# Designing a minibinder against the YfgM family protein of Erwinia amylovora

Target sequence: QDSGSREVSAAYQQVTTALDASKPASIAAAAKIASENSNTYGALASLDVAKRYIDNNQLDKAAEQLQSGLKNTQDANLQAVLNLSLARIHLQQKLPDAVLKTM

Starting minibinder: MTEEEEKFLEELAEALKGLEGLTPGPKPSPKAIEEAEKSLEKLEKIAEKFKEKLPDFTKKLAKAVDGAKNVLKKLAKQ

This is the structural model for those sequences.
Amino acid sequence: QDSGSREVSAAYQQVTTALDASKPASIAAAAKIASENSNTYGALASLDVAKRYIDNNQLDKAAEQLQSGLKNTQDANLQAVLNLSLARIHLQQKLPDAVLKTM
Amino acid sequence: MTEEEEKFLEELAEALKGLEGLTPGPKPSPKAIEEAEKSLEKLEKIAEKFKEKLPDFTKKLAKAVDGAKNVLKKLAKQ
Repeated sequence: QDSGSREVSAAYQQVTTALDASKPASIAAAAKIASENSNTYGALASLDVAKRYIDNNQLDKAAEQLQSGLKNTQDANLQAVLNLSLARIHLQQKLPDAVLKTM
Repeated sequence: MTEEEEKFLEELAEALKGLEGLTPGPKPSPKAIEEAEKSLEKLEKIAEKFKEKLPDFTKKLAKAVDGAKNVLKKLAKQ
């Protein structure tokens, strides 16, 4: 396919590859790549990174990643998914006031 | 925090569990999409249930549910 599709796929593949290692340093590298991409791709990658942080019981880092994803997209549909995921994490952290502010 | 807000958050927490497995990539399984759809239906009912007492929170919730449904439609087409 053409350059735009190939470039987005390659950057997302970098996140996916880093997440396969499931090591803290590899997840942090993936988080940095996702956060530095101020576009829809960065927001999508933030969902994947946050899921990995949740699997590792790093709820603080998962919430931080979702908040970064919210800043990286103006797509209201993606923002909706990110906000619902963030609300779920804040409830797991027993932070109900944060949920109410996020909503 | 009010009693109504507490009840809202309790129901929200239960309904949000269905979104646990949803990620946009790699492609989510049909099972994960189905569970997310059921979760969104529950969230939609919660927004309606608390609409009169918590209009601001439920308006935001309904909007978020709507947006999430659109993402799910795109993911299901992959």

Every structure and every statement about binding here was computed, not measured.

## Helix 3 and the target's C-terminal end

Step 1, D56->E, was predicted to be harmless but brought no gain. Neither acidic side chain kept steady contact with the target from this spot on binder helix 3, so the starting design remained the current lead.

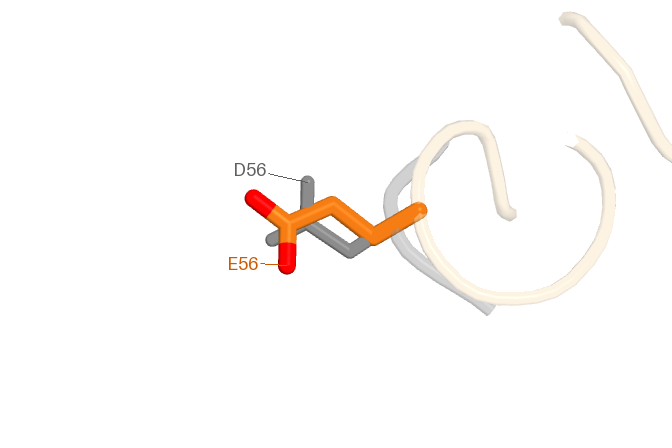
D56->E, with the old side chain gray and the new one orange; target residues, blue in these close-ups, are too distant to appear here. In every panel, a dashed line is a polar contact in that particular model; a bond that most other predictions lack is treated as absent in the text.

In step 2, K60->L was expected to reduce affinity and was dropped. The lysine had rested against target M103 and hydrogen-bonded to its backbone. Leucine kept the packing but cannot make that bond, and binder M1, L43 and V71 also lost contacts, either of which may explain the decline.

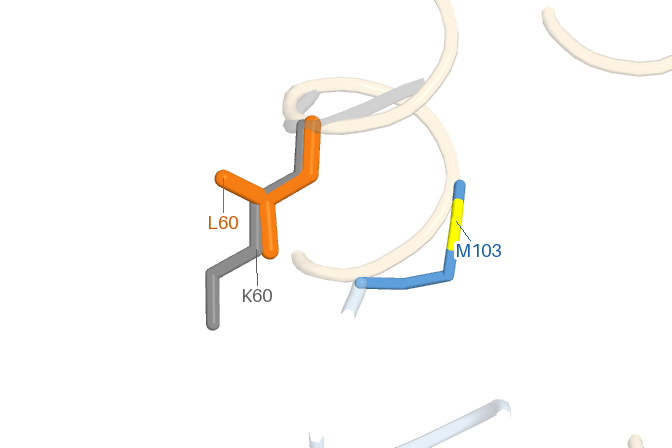
K60->L beside target M103.

## Helix 1 and the surrounding core

Step 3 combined E20->D, L40->A and L61->I, for a predicted loss. Binder E20 had lain against target R88 and L61 against M103, while L40 only grazed L84. The variant could not be placed reliably on the target, and no single replacement could be blamed.

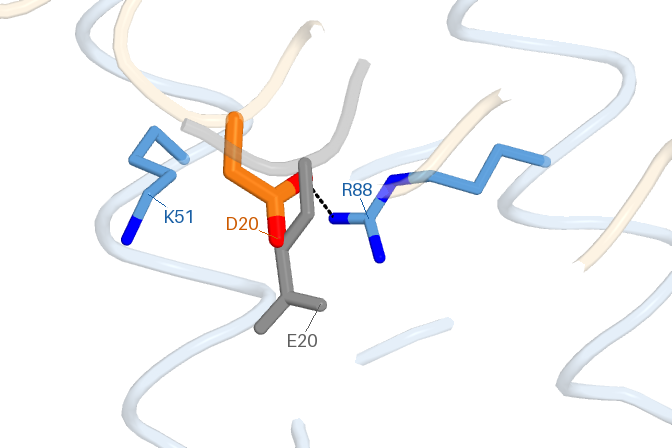
E20->D near target K51 and R88.

The step 4 variant, with L9->K, E20->D and A68->S, was expected to be a weaker binder. In helix 1, L9 had nestled among target L91, P96, V99 and L100, whereas lysine kept only P96 and L100. D20 formed a salt bridge with target R88, and S68, like the alanine, hardly met the target. The thinner hydrophobic packing was a plausible cause, though not an isolated one.

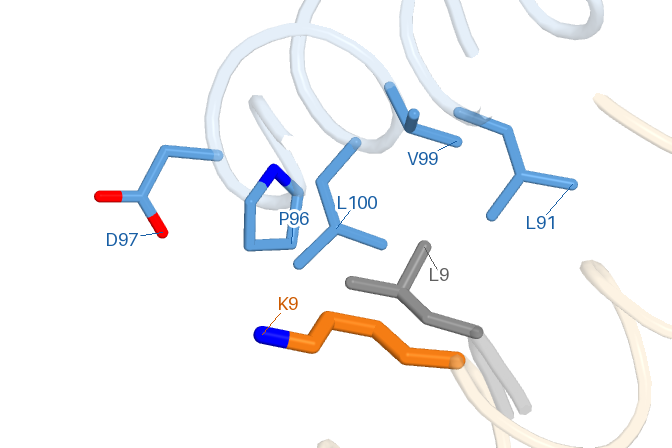
L9->K among target L91, P96, D97, V99 and L100.

Step 5 brought L16->W, G25->E and L43->M together and was predicted to be very harmful. Binder L16 had sat against target L84, A87 and R88, L43 had touched L84, and G25 had skimmed Y12 and D48. No dependable binding mode emerged. Tryptophan might have crowded its site, or glutamate been repelled by D48, but the effects could not be separated.

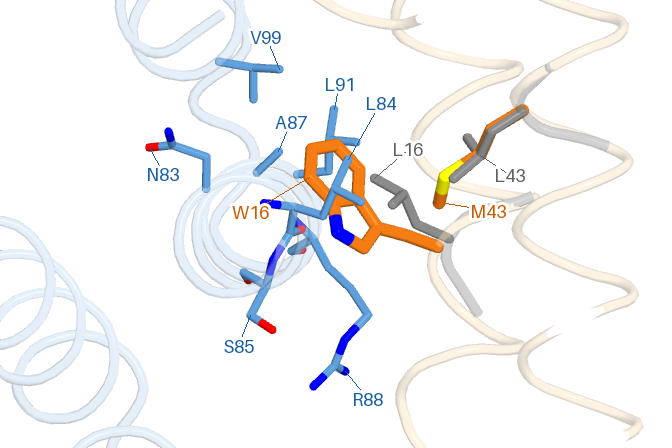
L16->W and L43->M overlaid on the earlier pose, near target L84, A87, R88 and L91.

Step 6 tested L9->K alone, and the predicted loss was large. The model no longer settled on a pose, suggesting that a charge is poorly suited to the nonpolar patch of target L91, P96, V99 and L100. Why the same lysine fared less badly in step 4 was unclear.

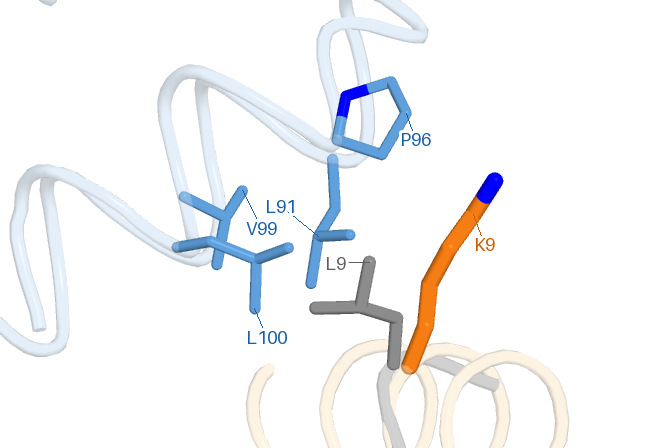
L9->K overlaid on the earlier pose, facing target L91, P96, V99 and L100.

In step 7, L61->F, A64->S and N70->L in helix 3 left predicted affinity about the same. F61 reached target L84 as well as M103, S64 kept alanine's contacts with A80 and L84, and L70 touched N77 without asparagine's hydrogen bond. Binder K60 also lost its bond to M103. Gains and losses may have cancelled, and none of the replacements was kept.

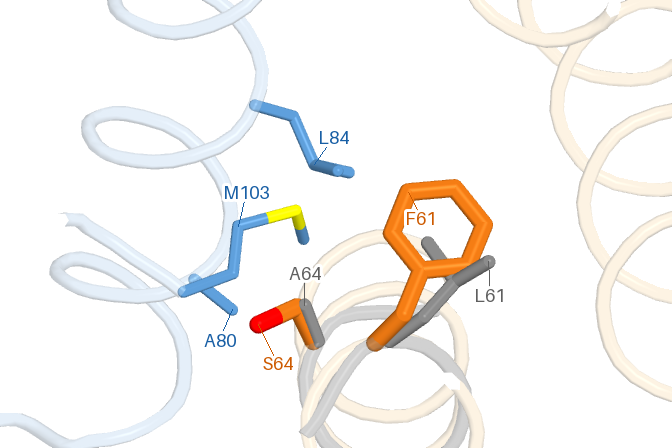
A64->S and L61->F against target A80, L84 and M103.

L16->M, in step 8, was predicted to be harmless. Methionine, flexible and similarly hydrophobic, covered target L84, A87 and R88 as leucine had, although binder L19 and L43 slipped off L84. With no advantage, leucine stayed.

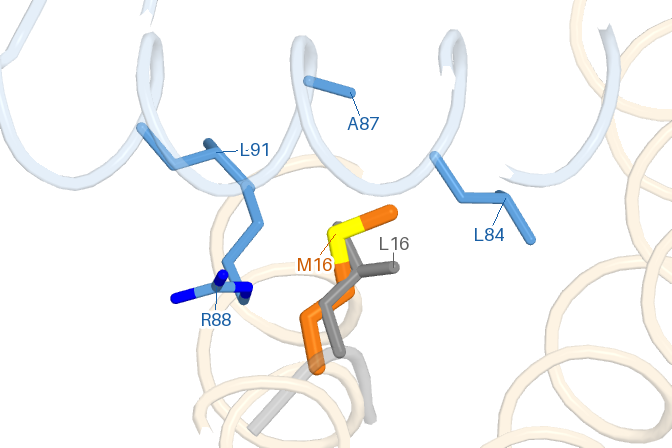
L16->M beside target L84, A87, R88 and L91.

With L9->E, step 9 was expected to give a far weaker binder. As with lysine alone, no trustworthy pose was found. Since charges of both signs fared badly, the patch around target L91 and V99 probably needs a nonpolar partner.

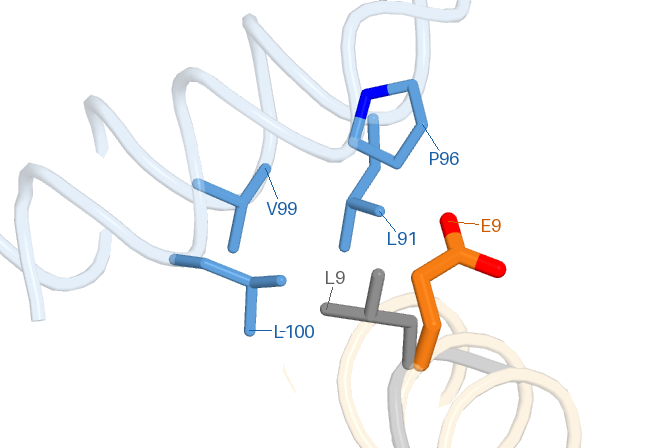
L9->E overlaid on the earlier pose, facing target L91, P96, V99 and L100.

## The edges of helix 3

Step 10, F57->N, was expected to enhance affinity and became the current lead. Phenylalanine had leaned on target L100. Asparagine instead hydrogen-bonded to the backbone of L100 and M103 and lay against M103. Binder F8 now reached both residues and L12 shifted from L91 to M103, while K60 gave up its hydrogen bond. A small amide seemed to suit this exposed backbone, perhaps also making room for helix 1.

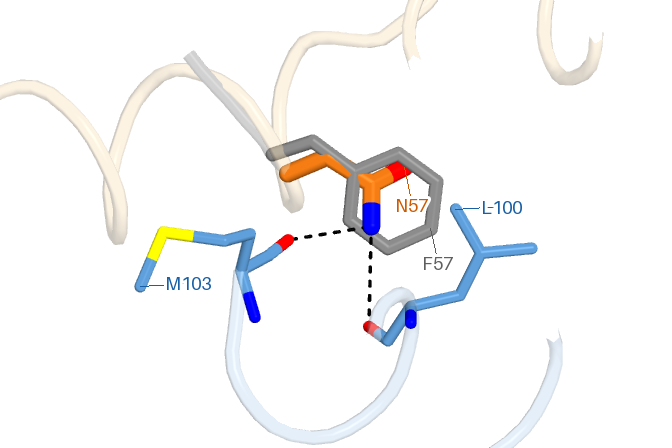
F57->N beside target L100 and M103.

Step 11, V71->Y, made no real predicted difference and was not kept. Tyrosine added target L78 to valine's contacts with N77 and V81, and binder K74 formed a salt bridge with target D75. Binder T23, P24 and A64 each lost packing, possibly offsetting those additions.

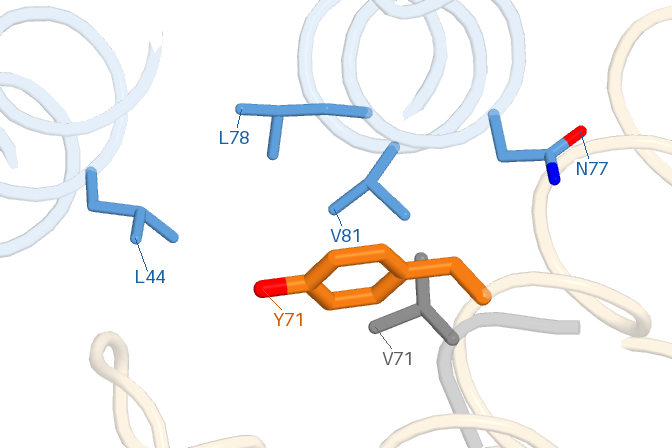
V71->Y near target L44, N77, L78 and V81.

## The loop after helix 1 and its neighbors

In step 12, P24->I was predicted to be neutral. Isoleucine lay against target L44 and L47 as proline had, and its backbone formed a hydrogen bond to D48. That bond brought no evident benefit, so proline stayed.

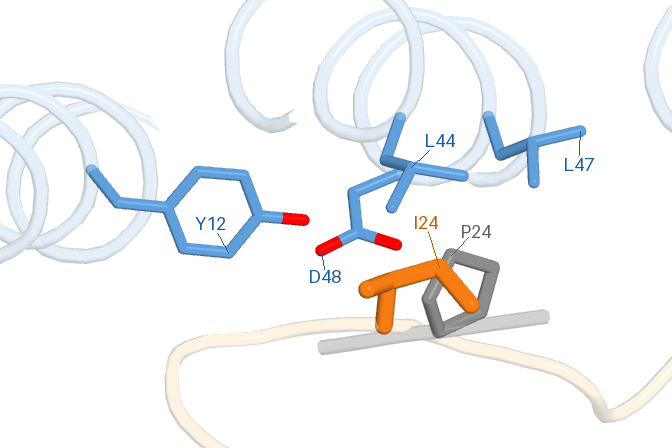
P24->I near target Y12, L44, L47 and D48.

G25->F gave a predicted gain in step 13 and was carried forward. Glycine had only brushed target Y12 and D48. Phenylalanine spread across Y12, Y41, L44, A45 and D48, with a backbone hydrogen bond to D48. Covering this largely unused surface probably outweighed the loss of binder N70's contact with target N77.

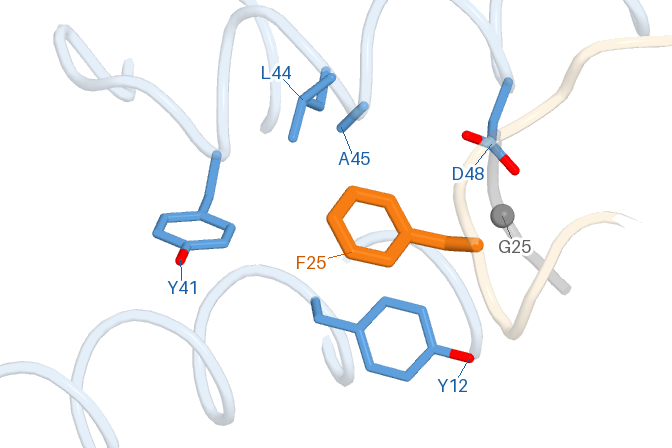
F replacing G25, against target Y12, Y41, L44, A45 and D48.

Step 14, E20->K, left expected affinity essentially unchanged and was set aside. Glutamate had lain against target K51 and R88, which lysine scarcely reached. Tolerance of the reversed charge suggested that this pairing contributed little.

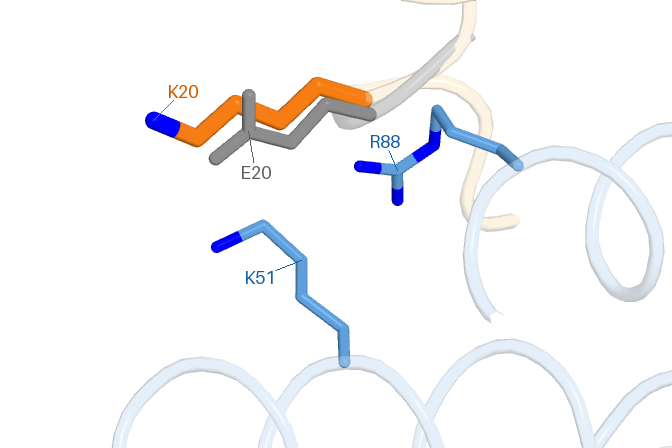
E20->K near target K51 and R88.

At the same position, E20->W in step 15 was predicted to be harmful. Tryptophan touched more of the target, adding I54 and S85 to K51 and R88. However, binder T23 came away from target D48 and K51, and F25 from L44. The bulky ring may have displaced the loop, and glutamate was retained.

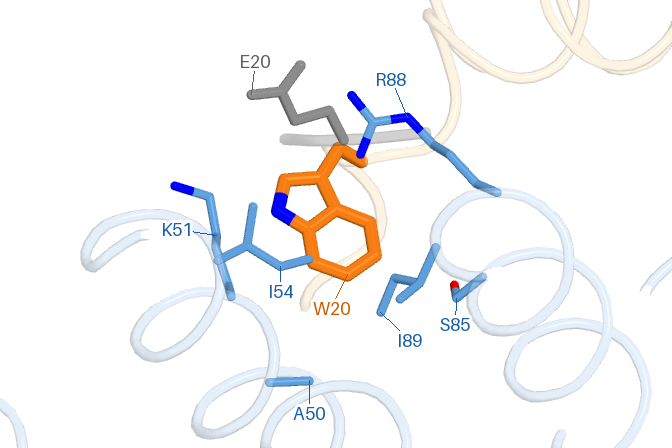
E20->W among target K51, I54, S85 and R88.

Step 16 combined K17->P, F25->N and A64->L; the variant was expected to be a stronger binder and became the current lead. P17 in helix 1, like the lysine, only grazed target R88. N25 traded the ring's broad packing for contact with T16 but kept the backbone bond to D48. L64 in helix 3 reached N83 in addition to A80 and L84, and binder N70 regained its bond to target N77. Fuller packing at position 64 could have helped, but no replacement was tested alone.

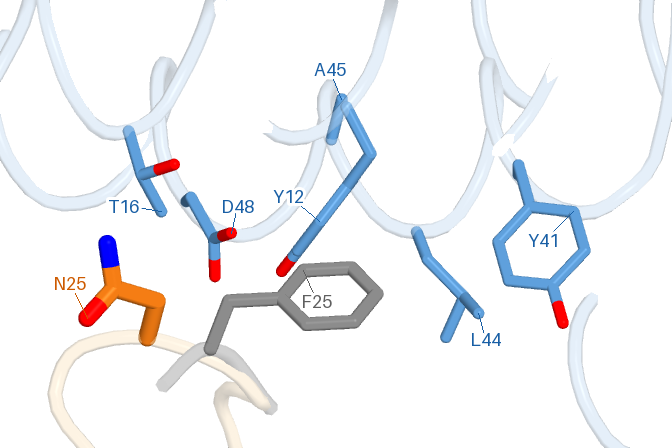
F25->N near target Y12, T16, Y41, L44, A45 and D48.

Step 17, P24->Q, was expected to reduce affinity and was discarded. Proline had sat against target L44, L47 and D48, while glutamine touched only K51. Binder L9 also left target L91, and L16 left L84. Because isoleucine had been tolerated, the loss of nonpolar packing seemed a likelier cause than the loss of proline's rigidity.

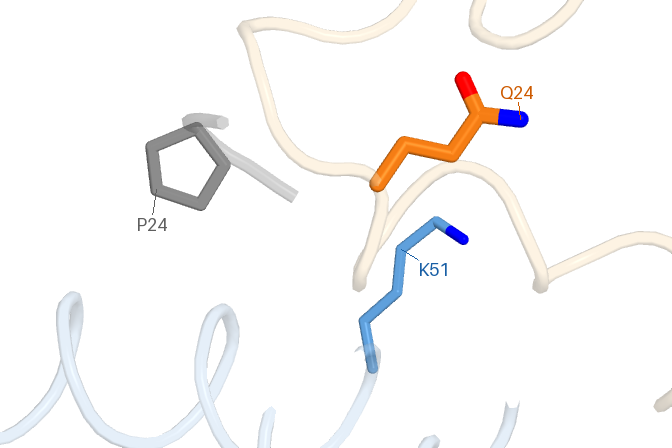
P24->Q near target K51, with the old binder overlaid on the new pose.

## What the target wants

The best design came from step 16 and carried K17->P, G25->N, F57->N and A64->L. It was expected to be a far stronger binder than the start, with a confidently modelled interface.

Final minibinder: MTEEEEKFLEELAEALPGLEGLTPNPKPSPKAIEEAEKSLEKLEKIAEKFKEKLPDNTKKLAKLVDGAKNVLKKLAKQ

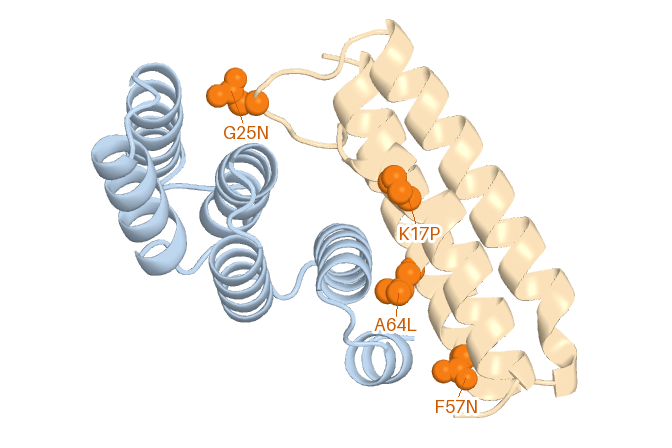
The final complex, with the target pale blue, the binder pale orange and side chains that differ from the start as orange spheres.

The predictions favored a hydrophobic core: leucine at binder position 9 against target L91, P96, V99 and L100, and leucine or methionine at 16 against L84, A87 and R88. Leucine at 64, facing A80, N83 and L84, belonged to the best design, though its own contribution was unknown.

Near the target's C-terminal end they favored polar side chains, above all asparagine at binder position 57 bonding to the backbone of L100 and M103, with lysine preferred over leucine at 60. In the loop, they favored proline or isoleucine at 24 against target L44 and L47. Both improved designs that altered position 25, with phenylalanine or asparagine, had a backbone hydrogen bond from it to target D48.

They disfavored either charge at binder position 9, glutamine at 24 and tryptophan at 20. Extra contacts at positions 20 and 71 brought no predicted benefit when the loop lost packing at the same time.